The starting design was an antibody Fv modelled against a DUF1828 domain-containing protein from Companilactobacillus sp. It sat with its VH loops around a short target loop and reached onto the neighbouring strands and helix. None of these binders was made or assayed, and all structures and binding effects are predictions. Numbering runs sequentially along each chain.

Target: MDNKEYFTFPFEVGPLNGVKLRSISDSGMTYISDEGKVVSKLVVSGISPTKIEECAAKFGVTFADQILSIKVNNSELKMGKDKILQTILILATSR

Starting design: VH: EVQLVESGGGVVQPGGSLRLSCVASGFTFSKYRMNWVRQAPGKGLEWVAFVRSDGIIQYYAESVRGRFTISRDDSKNTVFLQMDSLRPEDTAIYYCAKDKVYITPSGRVSLLEHWGQGTLVTVSS VL: QSALTQPASVSGSPGQSITISCTGTTSDDGEFDFISWYQQHPGKAPKAIIFDVSKRPSGISNRFSGSKFGNTASLTISGLQAEDEADYYCAADTGLLPWLFGGGTKVTVL

Structure prediction before any mutation:
Amino acid sequence: MDNKEYFTFPFEVGPLNGVKLRSISDSGMTYISDEGKVVSKLVVSGISPTKIEECAAKFGVTFADQILSIKVNNSELKMGKDKILQTILILATSR
Amino acid sequence: EVQLVESGGGVVQPGGSLRLSCVASGFTFSKYRMNWVRQAPGKGLEWVAFVRSDGIIQYYAESVRGRFTISRDDSKNTVFLQMDSLRPEDTAIYYCAKDKVYITPSGRVSLLEHWGQGTLVTVSS
Amino acid sequence: QSALTQPASVSGSPGQSITISCTGTTSDDGEFDFISWYQQHPGKAPKAIIFDVSKRPSGISNRFSGSKFGNTASLTISGLQAEDEADYYCAADTGLLPWLFGGGTKVTVL
Repeated sequence: MDNKEYFTFPFEVGPLNGVKLRSISDSGMTYISDEGKVVSKLVVSGISPTKIEECAAKFGVTFADQILSIKVNNSELKMGKDKILQTILILATSR
Repeated sequence: EVQLVESGGGVVQPGGSLRLSCVASGFTFSKYRMNWVRQAPGKGLEWVAFVRSDGIIQYYAESVRGRFTISRDDSKNTVFLQMDSLRPEDTAIYYCAKDKVYITPSGRVSLLEHWGQGTLVTVSS
Repeated sequence: QSALTQPASVSGSPGQSITISCTGTTSDDGEFDFISWYQQHPGKAPKAIIFDVSKRPSGISNRFSGSKFGNTASLTISGLQAEDEADYYCAADTGLLPWLFGGGTKVTVL
């Protein structure tokens, strides 16, 4: 069974031209991740990894291995997407 | 002076179990993704599993999924590989390897930067 | 499904340059944009020699260089020496799933 999906959001904000997120579902939980692709654009644009980690923590989003991710119950998939997207948007517009 | 030292290899019968350990030193262990890579006698390298630095997500090669479990204990600077339902084709030297991630203008790049010397697992009657 | 194809062997004489190819079978999401190379002498652990297609880790001789064209990465060893006789593996981190290794290339110094 293929338990992965991709979600594309047409953000054109700061250094970003579109955002692609992946989800993987396992045993009632879902993992949503940028797979490091958004993080790399943010870091190259001058946003520090420390700032990324701090912002992520405010939304319950994990920053590890240069990847943004969030783990949610399957019933909370929309909320999880919203939290990781809010993190990305704030970082993309920060100075 | 990064060191990765594997242990726990040995000879086991088919259907048996082994637990491998890899003790790390010389770097901040909790910041790095850790891998197991194996090499059967006379064969090439085969990636087996990794565990992310946060310890939350693990990935496995299809050949071992459901039989092997990777885990980490950051308080002991140790990554483990629990190997169950062992088969003769699991016979290999098992290497522990430390990932490192680089951010470049073109993207996120990773490298198996440091390798241990390996521990031999032999599955035979 | 994805595979990295390497020649089984390459040989050269001391002082020559040799090139090892590594060809991918898929390139969705840029999987083959970031190739690394590993050297393994008999009985020893692998050692990283190239990452991000062309970059060298600290301590690796500039005789090792890497390049990429399309889905094919190349490792070049210039000024071939006896100590370069080893197995060489290309690898990719797919970001989703697992480290993918090529089948390996045995380099023989004649």

Target D65 formed a salt bridge with VH R52 and hydrogen bonds with VH S53 and R108. In CDR-H2, D54 lay against target T62 and A64, I56 and I57 against target Y31, and Y59 against target I24. In CDR-H3, V101 and I103 met target Q66, with I103 extending to the target's helical S40 and V43. This design was the first baseline, the best design so far, on which edits were made and judged.

Design 1 changed S to F at VH position 53 in CDR-H2, where serine hydrogen-bonded to target D65 through both backbone and side chain. With this edit, the predicted association seemed to deteriorate. No reliable pose emerged. Phenylalanine probably fitted poorly because it is bulky and offers a carboxylate no hydrogen bond.

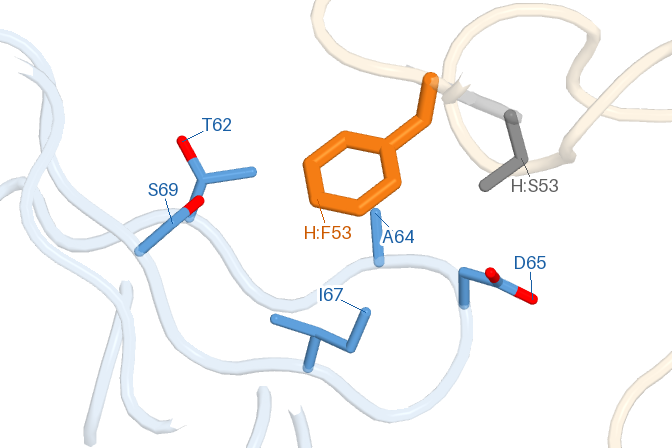
S to F at VH 53 near target A64 and D65, with the old side chain gray, the new one orange and target residues blue. Only one of the repeated predictions is pictured each time, with dashes for its possible hydrogen bonds; the description keeps to bonds found in a majority of the models.

Design 2 combined R to N at VH position 33 with D to E at VL position 29. The arginine had grazed target D65, and the aspartate target Y6 and K37. Against the baseline, the variant lost on predicted affinity. Its placement was uncertain, and although removing a positive charge near D65 may have mattered, the edits could not be separated.

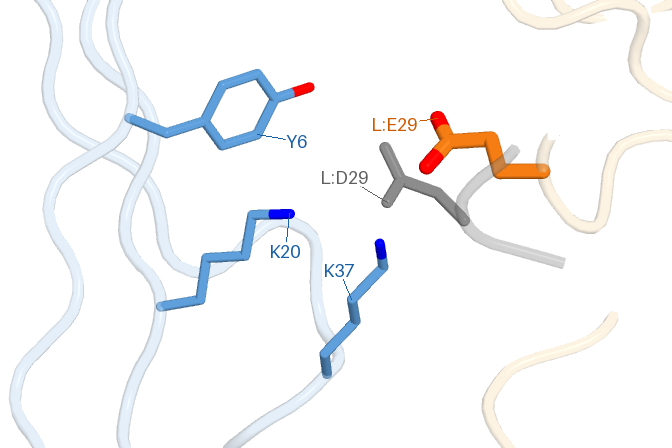
D to E at VL 29, with target Y6, K20 and K37.

Design 3 changed D to Y at VH position 54, which rested on target T62 and A64, and G to D at VL position 95, which had no stable contact. Judged against the baseline, its modelled hold was looser. No dependable interface remained to show whether the added ring or the added charge was responsible.

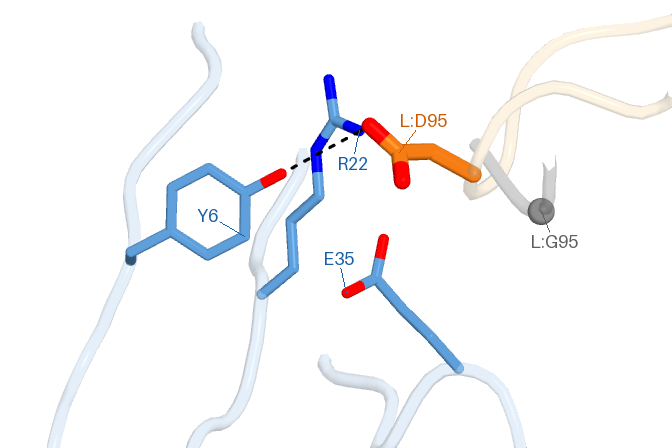
G to D at VL 95, with target Y6, R22 and E35.

Design 4 changed S to H at VH position 53, replacing the serine bonded to target D65. Upon this edit, the complex was predicted to form less readily. The pose was unresolved. Histidine can donate a hydrogen bond, so its ring may have been too large or misaligned for this site.

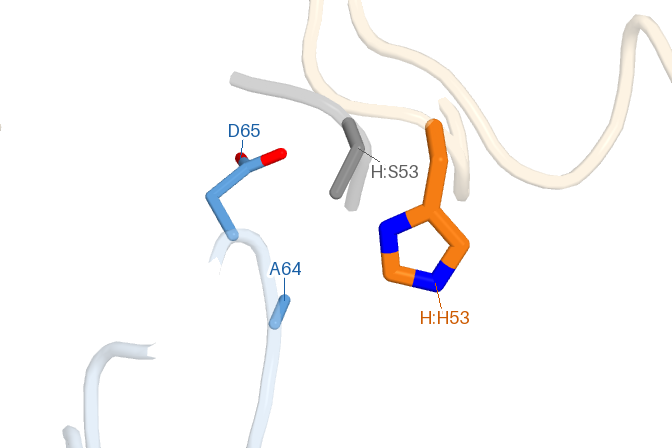
S to H at VH 53, with target A64 and D65.

Design 5 changed G to V at VH position 107, a CDR-H3 residue that brushed target S40. When this edit was applied, binding was expected to weaken. The Fv could not be placed with confidence. A branched side chain may have crowded the helix or disfavoured a loop conformation open to glycine.

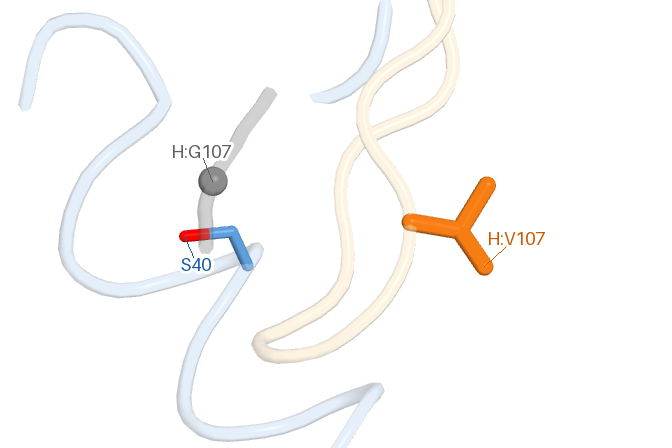
G to V at VH 107 beside target S40, with the variant laid onto the earlier design's pose.

Design 6 changed L to Y at VH position 111 and L to Q at VL position 97. Neither leucine touched the target consistently. With both edits made, the Fv was predicted to bind better, and it became the baseline. The new residues also lacked steady contacts, although VH R52 gained a hydrogen bond to target Y31. Any benefit was presumably indirect, perhaps through the arrangement of the CDR3 loops.

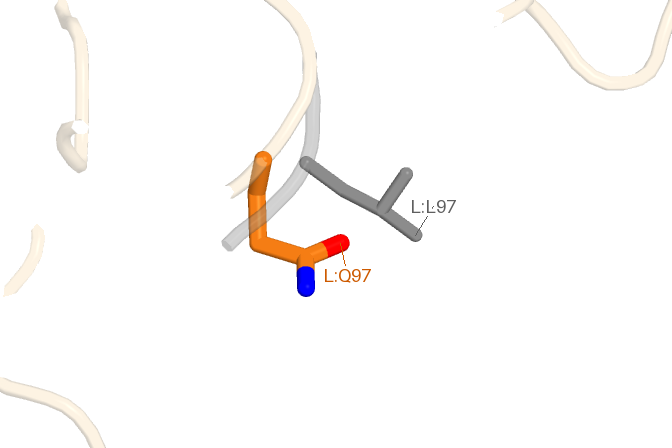
L to Q at VL 97, with the old binder laid onto the new pose and no target residue close enough to draw.

Design 7 changed R to W, D to Q and I to F at VH positions 52, 54 and 56, and L to Y at VL position 96. The old residues had, respectively, bonded to target Y31 and D65, rested on A64, skimmed Y31, and lain against E35 and I67. With these edits, the predicted association deteriorated sharply. No credible pose was found. The added aromatic bulk may have overfilled the interface, but no single edit could be blamed.

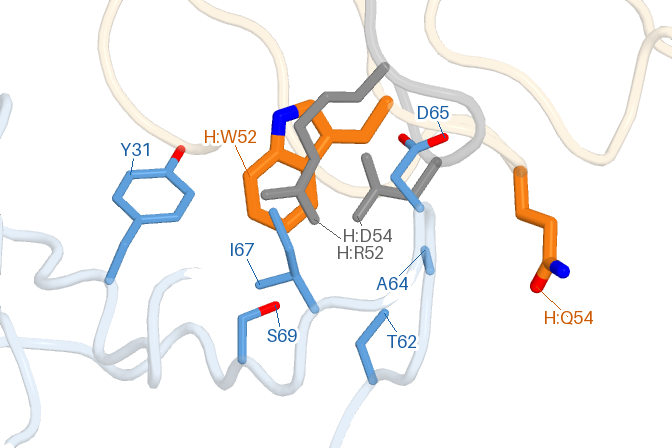
R to W at VH 52 and D to Q at VH 54, with target Y31, A64, D65 and S69.

Design 8 changed S to A at VH position 53, removing the hydroxyl that bonded to target D65. Against the baseline, the variant lost on computed affinity. Alanine kept only the backbone bond, and the pose shifted. VH R52 exchanged target Y31 for A64 and S69, while VH V101 lost target D65 and VH R108 its bond to target Q66. Since alanine adds no bulk, the serine's hydrogen bond itself appeared to matter.

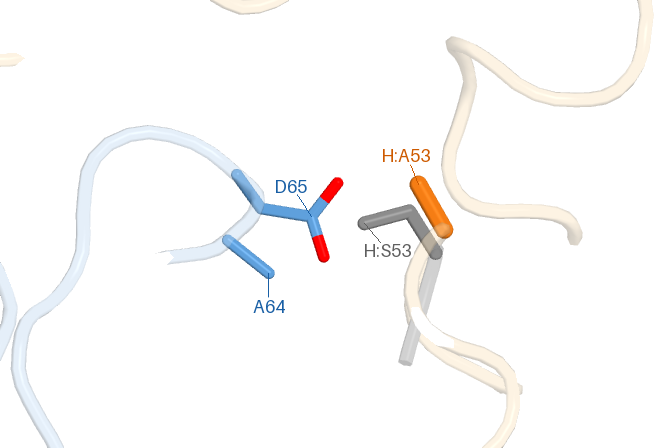
S to A at VH 53, with target A64 and D65.

Design 9 changed R to N at VH position 108, whose arginine hydrogen-bonded to the backbone of target D65 and Q66. Judged against the baseline, the variant's predicted hold was looser. Its position on the target was poorly defined. Asparagine was probably too short to replace the guanidinium group at that backbone.

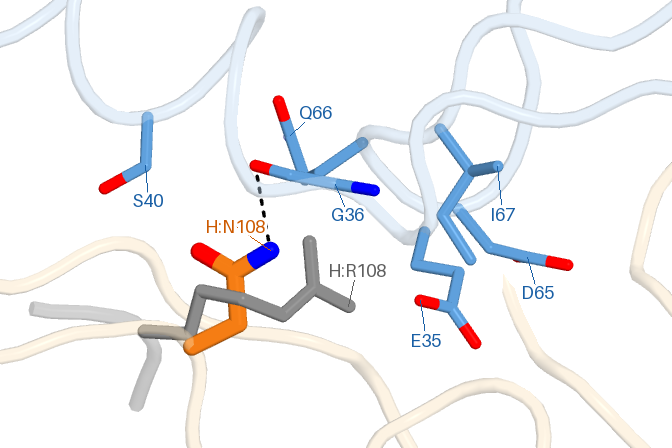
R to N at VH 108, with target D65, Q66 and I67.

Design 10 changed R to S at VH position 52, where arginine made a salt bridge with target D65 and a hydrogen bond to target Y31. Upon this edit, the complex was predicted to form more readily, giving a new baseline. Serine only grazed D65, and the pose shifted. VH Y59 settled on target I24 and VH R108 against target Q66 and I67, although R108 lost its hydrogen bond to Q66, VH V101 left D65 and VL L96 left target E35. A smaller residue may have allowed a fit worth more than the salt bridge.

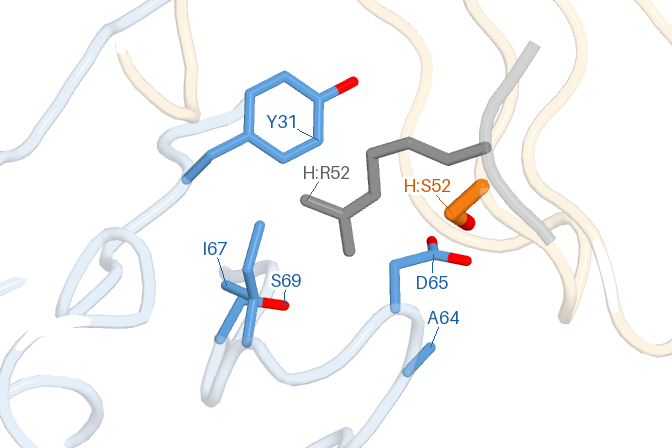
R to S at VH 52, with target Y31, A64 and D65.

Design 11 changed Y to T at VH position 32, Q to D at VH position 58, G to Y at VL position 95 and P to G at VL position 98. The first three old residues had only marginal contacts, with target D65, with Y31 and K71, and with I67, respectively; the proline had no steady partner. When these edits were applied, binding was expected to strengthen, and the design became the baseline. VH T32 and VL G98 remained peripheral, but VH D58 made a backbone hydrogen bond to target Y31, and VL Y95 lay against target E35 and K37. VL D29 gained a salt bridge with target R22, VL L96 moved from target I24 to I67, and VL Q97 met I24. Broader VL engagement plausibly helped, though no edit was isolated.

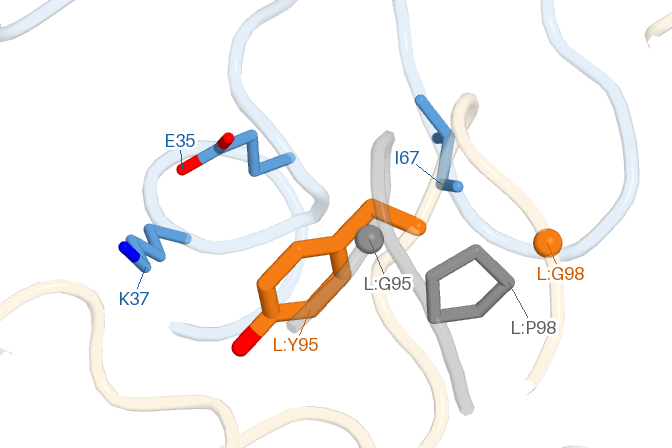
G to Y at VL 95 and P to G at VL 98, with target E35, K37 and I67.

Design 12 changed D to S at VH position 58, whose backbone bonded to target Y31, and I to Y at VH position 103, which covered target S40, V43 and Q66. With both edits made, the Fv was predicted to bind worse, so the baseline stood. Tyrosine reached further, to target V39 and P49, but VH S58 only brushed Y31 and VL D29 lost its salt bridge with target R22. The extra packing apparently did not offset these polar losses.

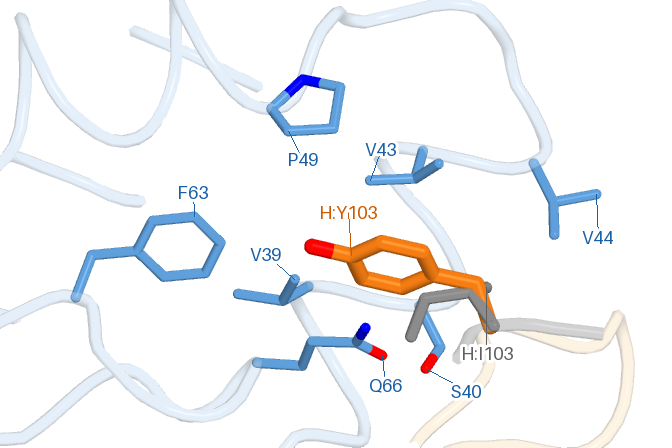
I to Y at VH 103, with target V39, S40, V43, P49 and Q66.

Design 13 changed S to R, I to V and R to K at VH positions 52, 103 and 108, and D to F at VL position 29. The serine had skimmed target A64 and D65, the isoleucine covered S40, V43 and Q66, and the arginine bonded to the D65 backbone. The aspartate had salt-bridged target K4 and R22 and hydrogen-bonded to Y6 and K37. With these edits, the predicted association deteriorated markedly. VH R52 regained its salt bridge, but V103 lost target V43 and K108 lost the backbone bond. VL F29 spread across target Y6, K20, L21, R22 and E35, yet could form no salt bridges. Lost charge pairing probably contributed, although the edits were confounded.

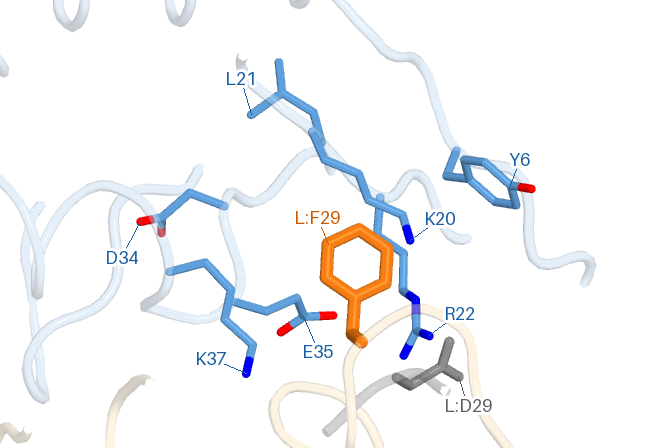
D to F at VL 29, with target Y6, K20, R22, E35 and K37.

Design 14 changed S to N, I to T and I to H at VH positions 53, 56 and 103, and Y to T at VL position 95. The old residues had, respectively, bonded to target D65, grazed T62 and K71, covered S40, V43 and Q66, and lain against E35 and K37. Against the baseline, the variant roughly tied on predicted affinity and was not adopted. VH N53 still hydrogen-bonded to D65, T56 stayed marginal, and H103 added hydrogen bonds to S40 and Q66. VL T95 touched target I67 instead, and VH Y59 and framework R65 lost their bonds to target D2. Gains and losses may have cancelled.

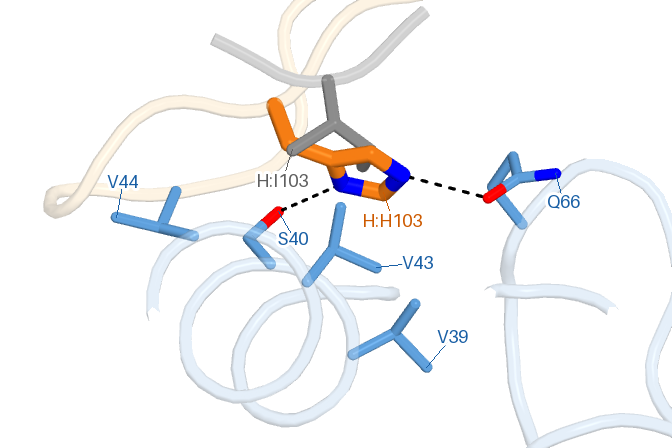
I to H at VH 103, with target V39, S40, V43 and Q66.

Design 15 changed S to I at VH position 53, the partner of target D65, and L to M at VL position 96, which rested on target Y31, S33 and I67. Judged against the baseline, its computed hold was looser. Methionine kept those contacts and added target S69. Isoleucine lost the bonds to D65 and met target A64, which VH D54 no longer touched. Given the earlier results at VH 53, that edit was the likelier cause.

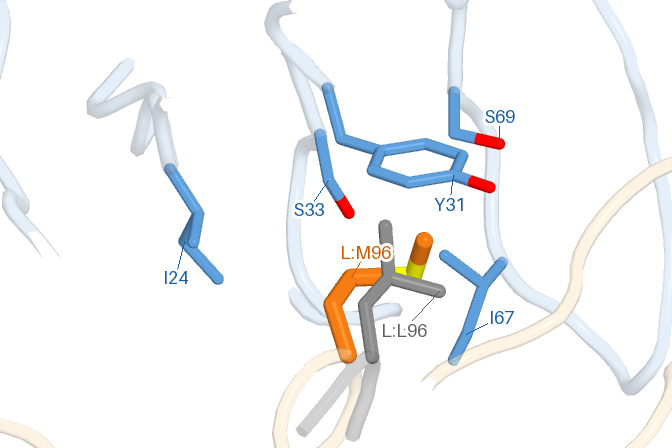
L to M at VL 96, with target Y31, S33, I67 and S69.

Design 16 changed Y to F at VL position 95, whose ring lay against target E35 and K37. Upon this edit, the complex was predicted to form about as readily, and the baseline was kept. Phenylalanine made the same contacts, suggesting that the hydroxyl contributed little.

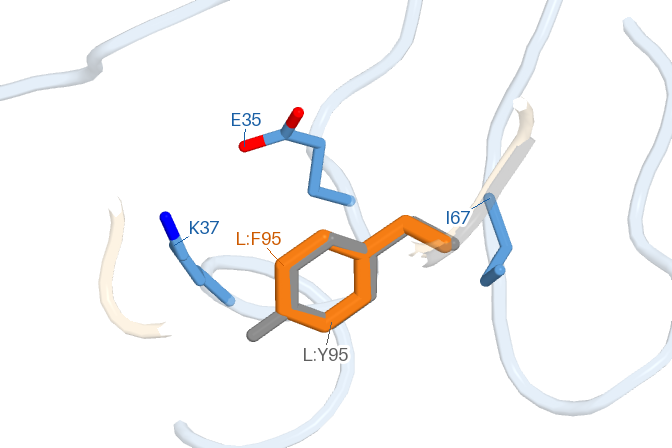
Y to F at VL 95, with target E35, K37 and I67.

The best design overall was design 11, which had a confidently modelled interface and was predicted to bind far better than the start. It carried VH T32, S52, D58 and Y111, and VL Y95, Q97 and G98.

Final design: VH: EVQLVESGGGVVQPGGSLRLSCVASGFTFSKTRMNWVRQAPGKGLEWVAFVSSDGIIDYYAESVRGRFTISRDDSKNTVFLQMDSLRPEDTAIYYCAKDKVYITPSGRVSYLEHWGQGTLVTVSS VL: QSALTQPASVSGSPGQSITISCTGTTSDDGEFDFISWYQQHPGKAPKAIIFDVSKRPSGISNRFSGSKFGNTASLTISGLQAEDEADYYCAADTYLQGWLFGGGTKVTVL

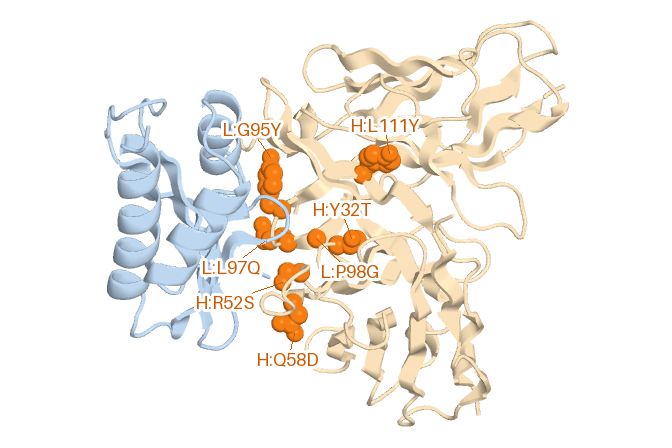
The whole final complex, with the target pale blue, the binder pale orange and side chains differing from the start as orange spheres.

The predictions favoured a binder anchored on the target loop at D65 and Q66. VH 53 called for a small hydrogen-bonding side chain, serine or possibly asparagine, and VH 108 for an arginine reaching the loop's backbone. At VH 52, serine was preferred to arginine despite the lost salt bridge. Around this anchor, the best design placed isoleucine at VH 103 against the target helix, VH I57, D58 and Y59 at target Y31, and VH Y59 and R65 at target D2. On the VL side, acidic D29 and E31 met the basic target patch around R22, leucine at 96 covered target Y31, S33 and I67, and either tyrosine or phenylalanine served at 95.

The predictions argued against rings or nonpolar residues at VH 53, valine at VH 107 and asparagine at VH 108. Less certainly, because those edits came in groups, they also disfavoured aromatic crowding in CDR-H2 and trading polar contacts for broader packing.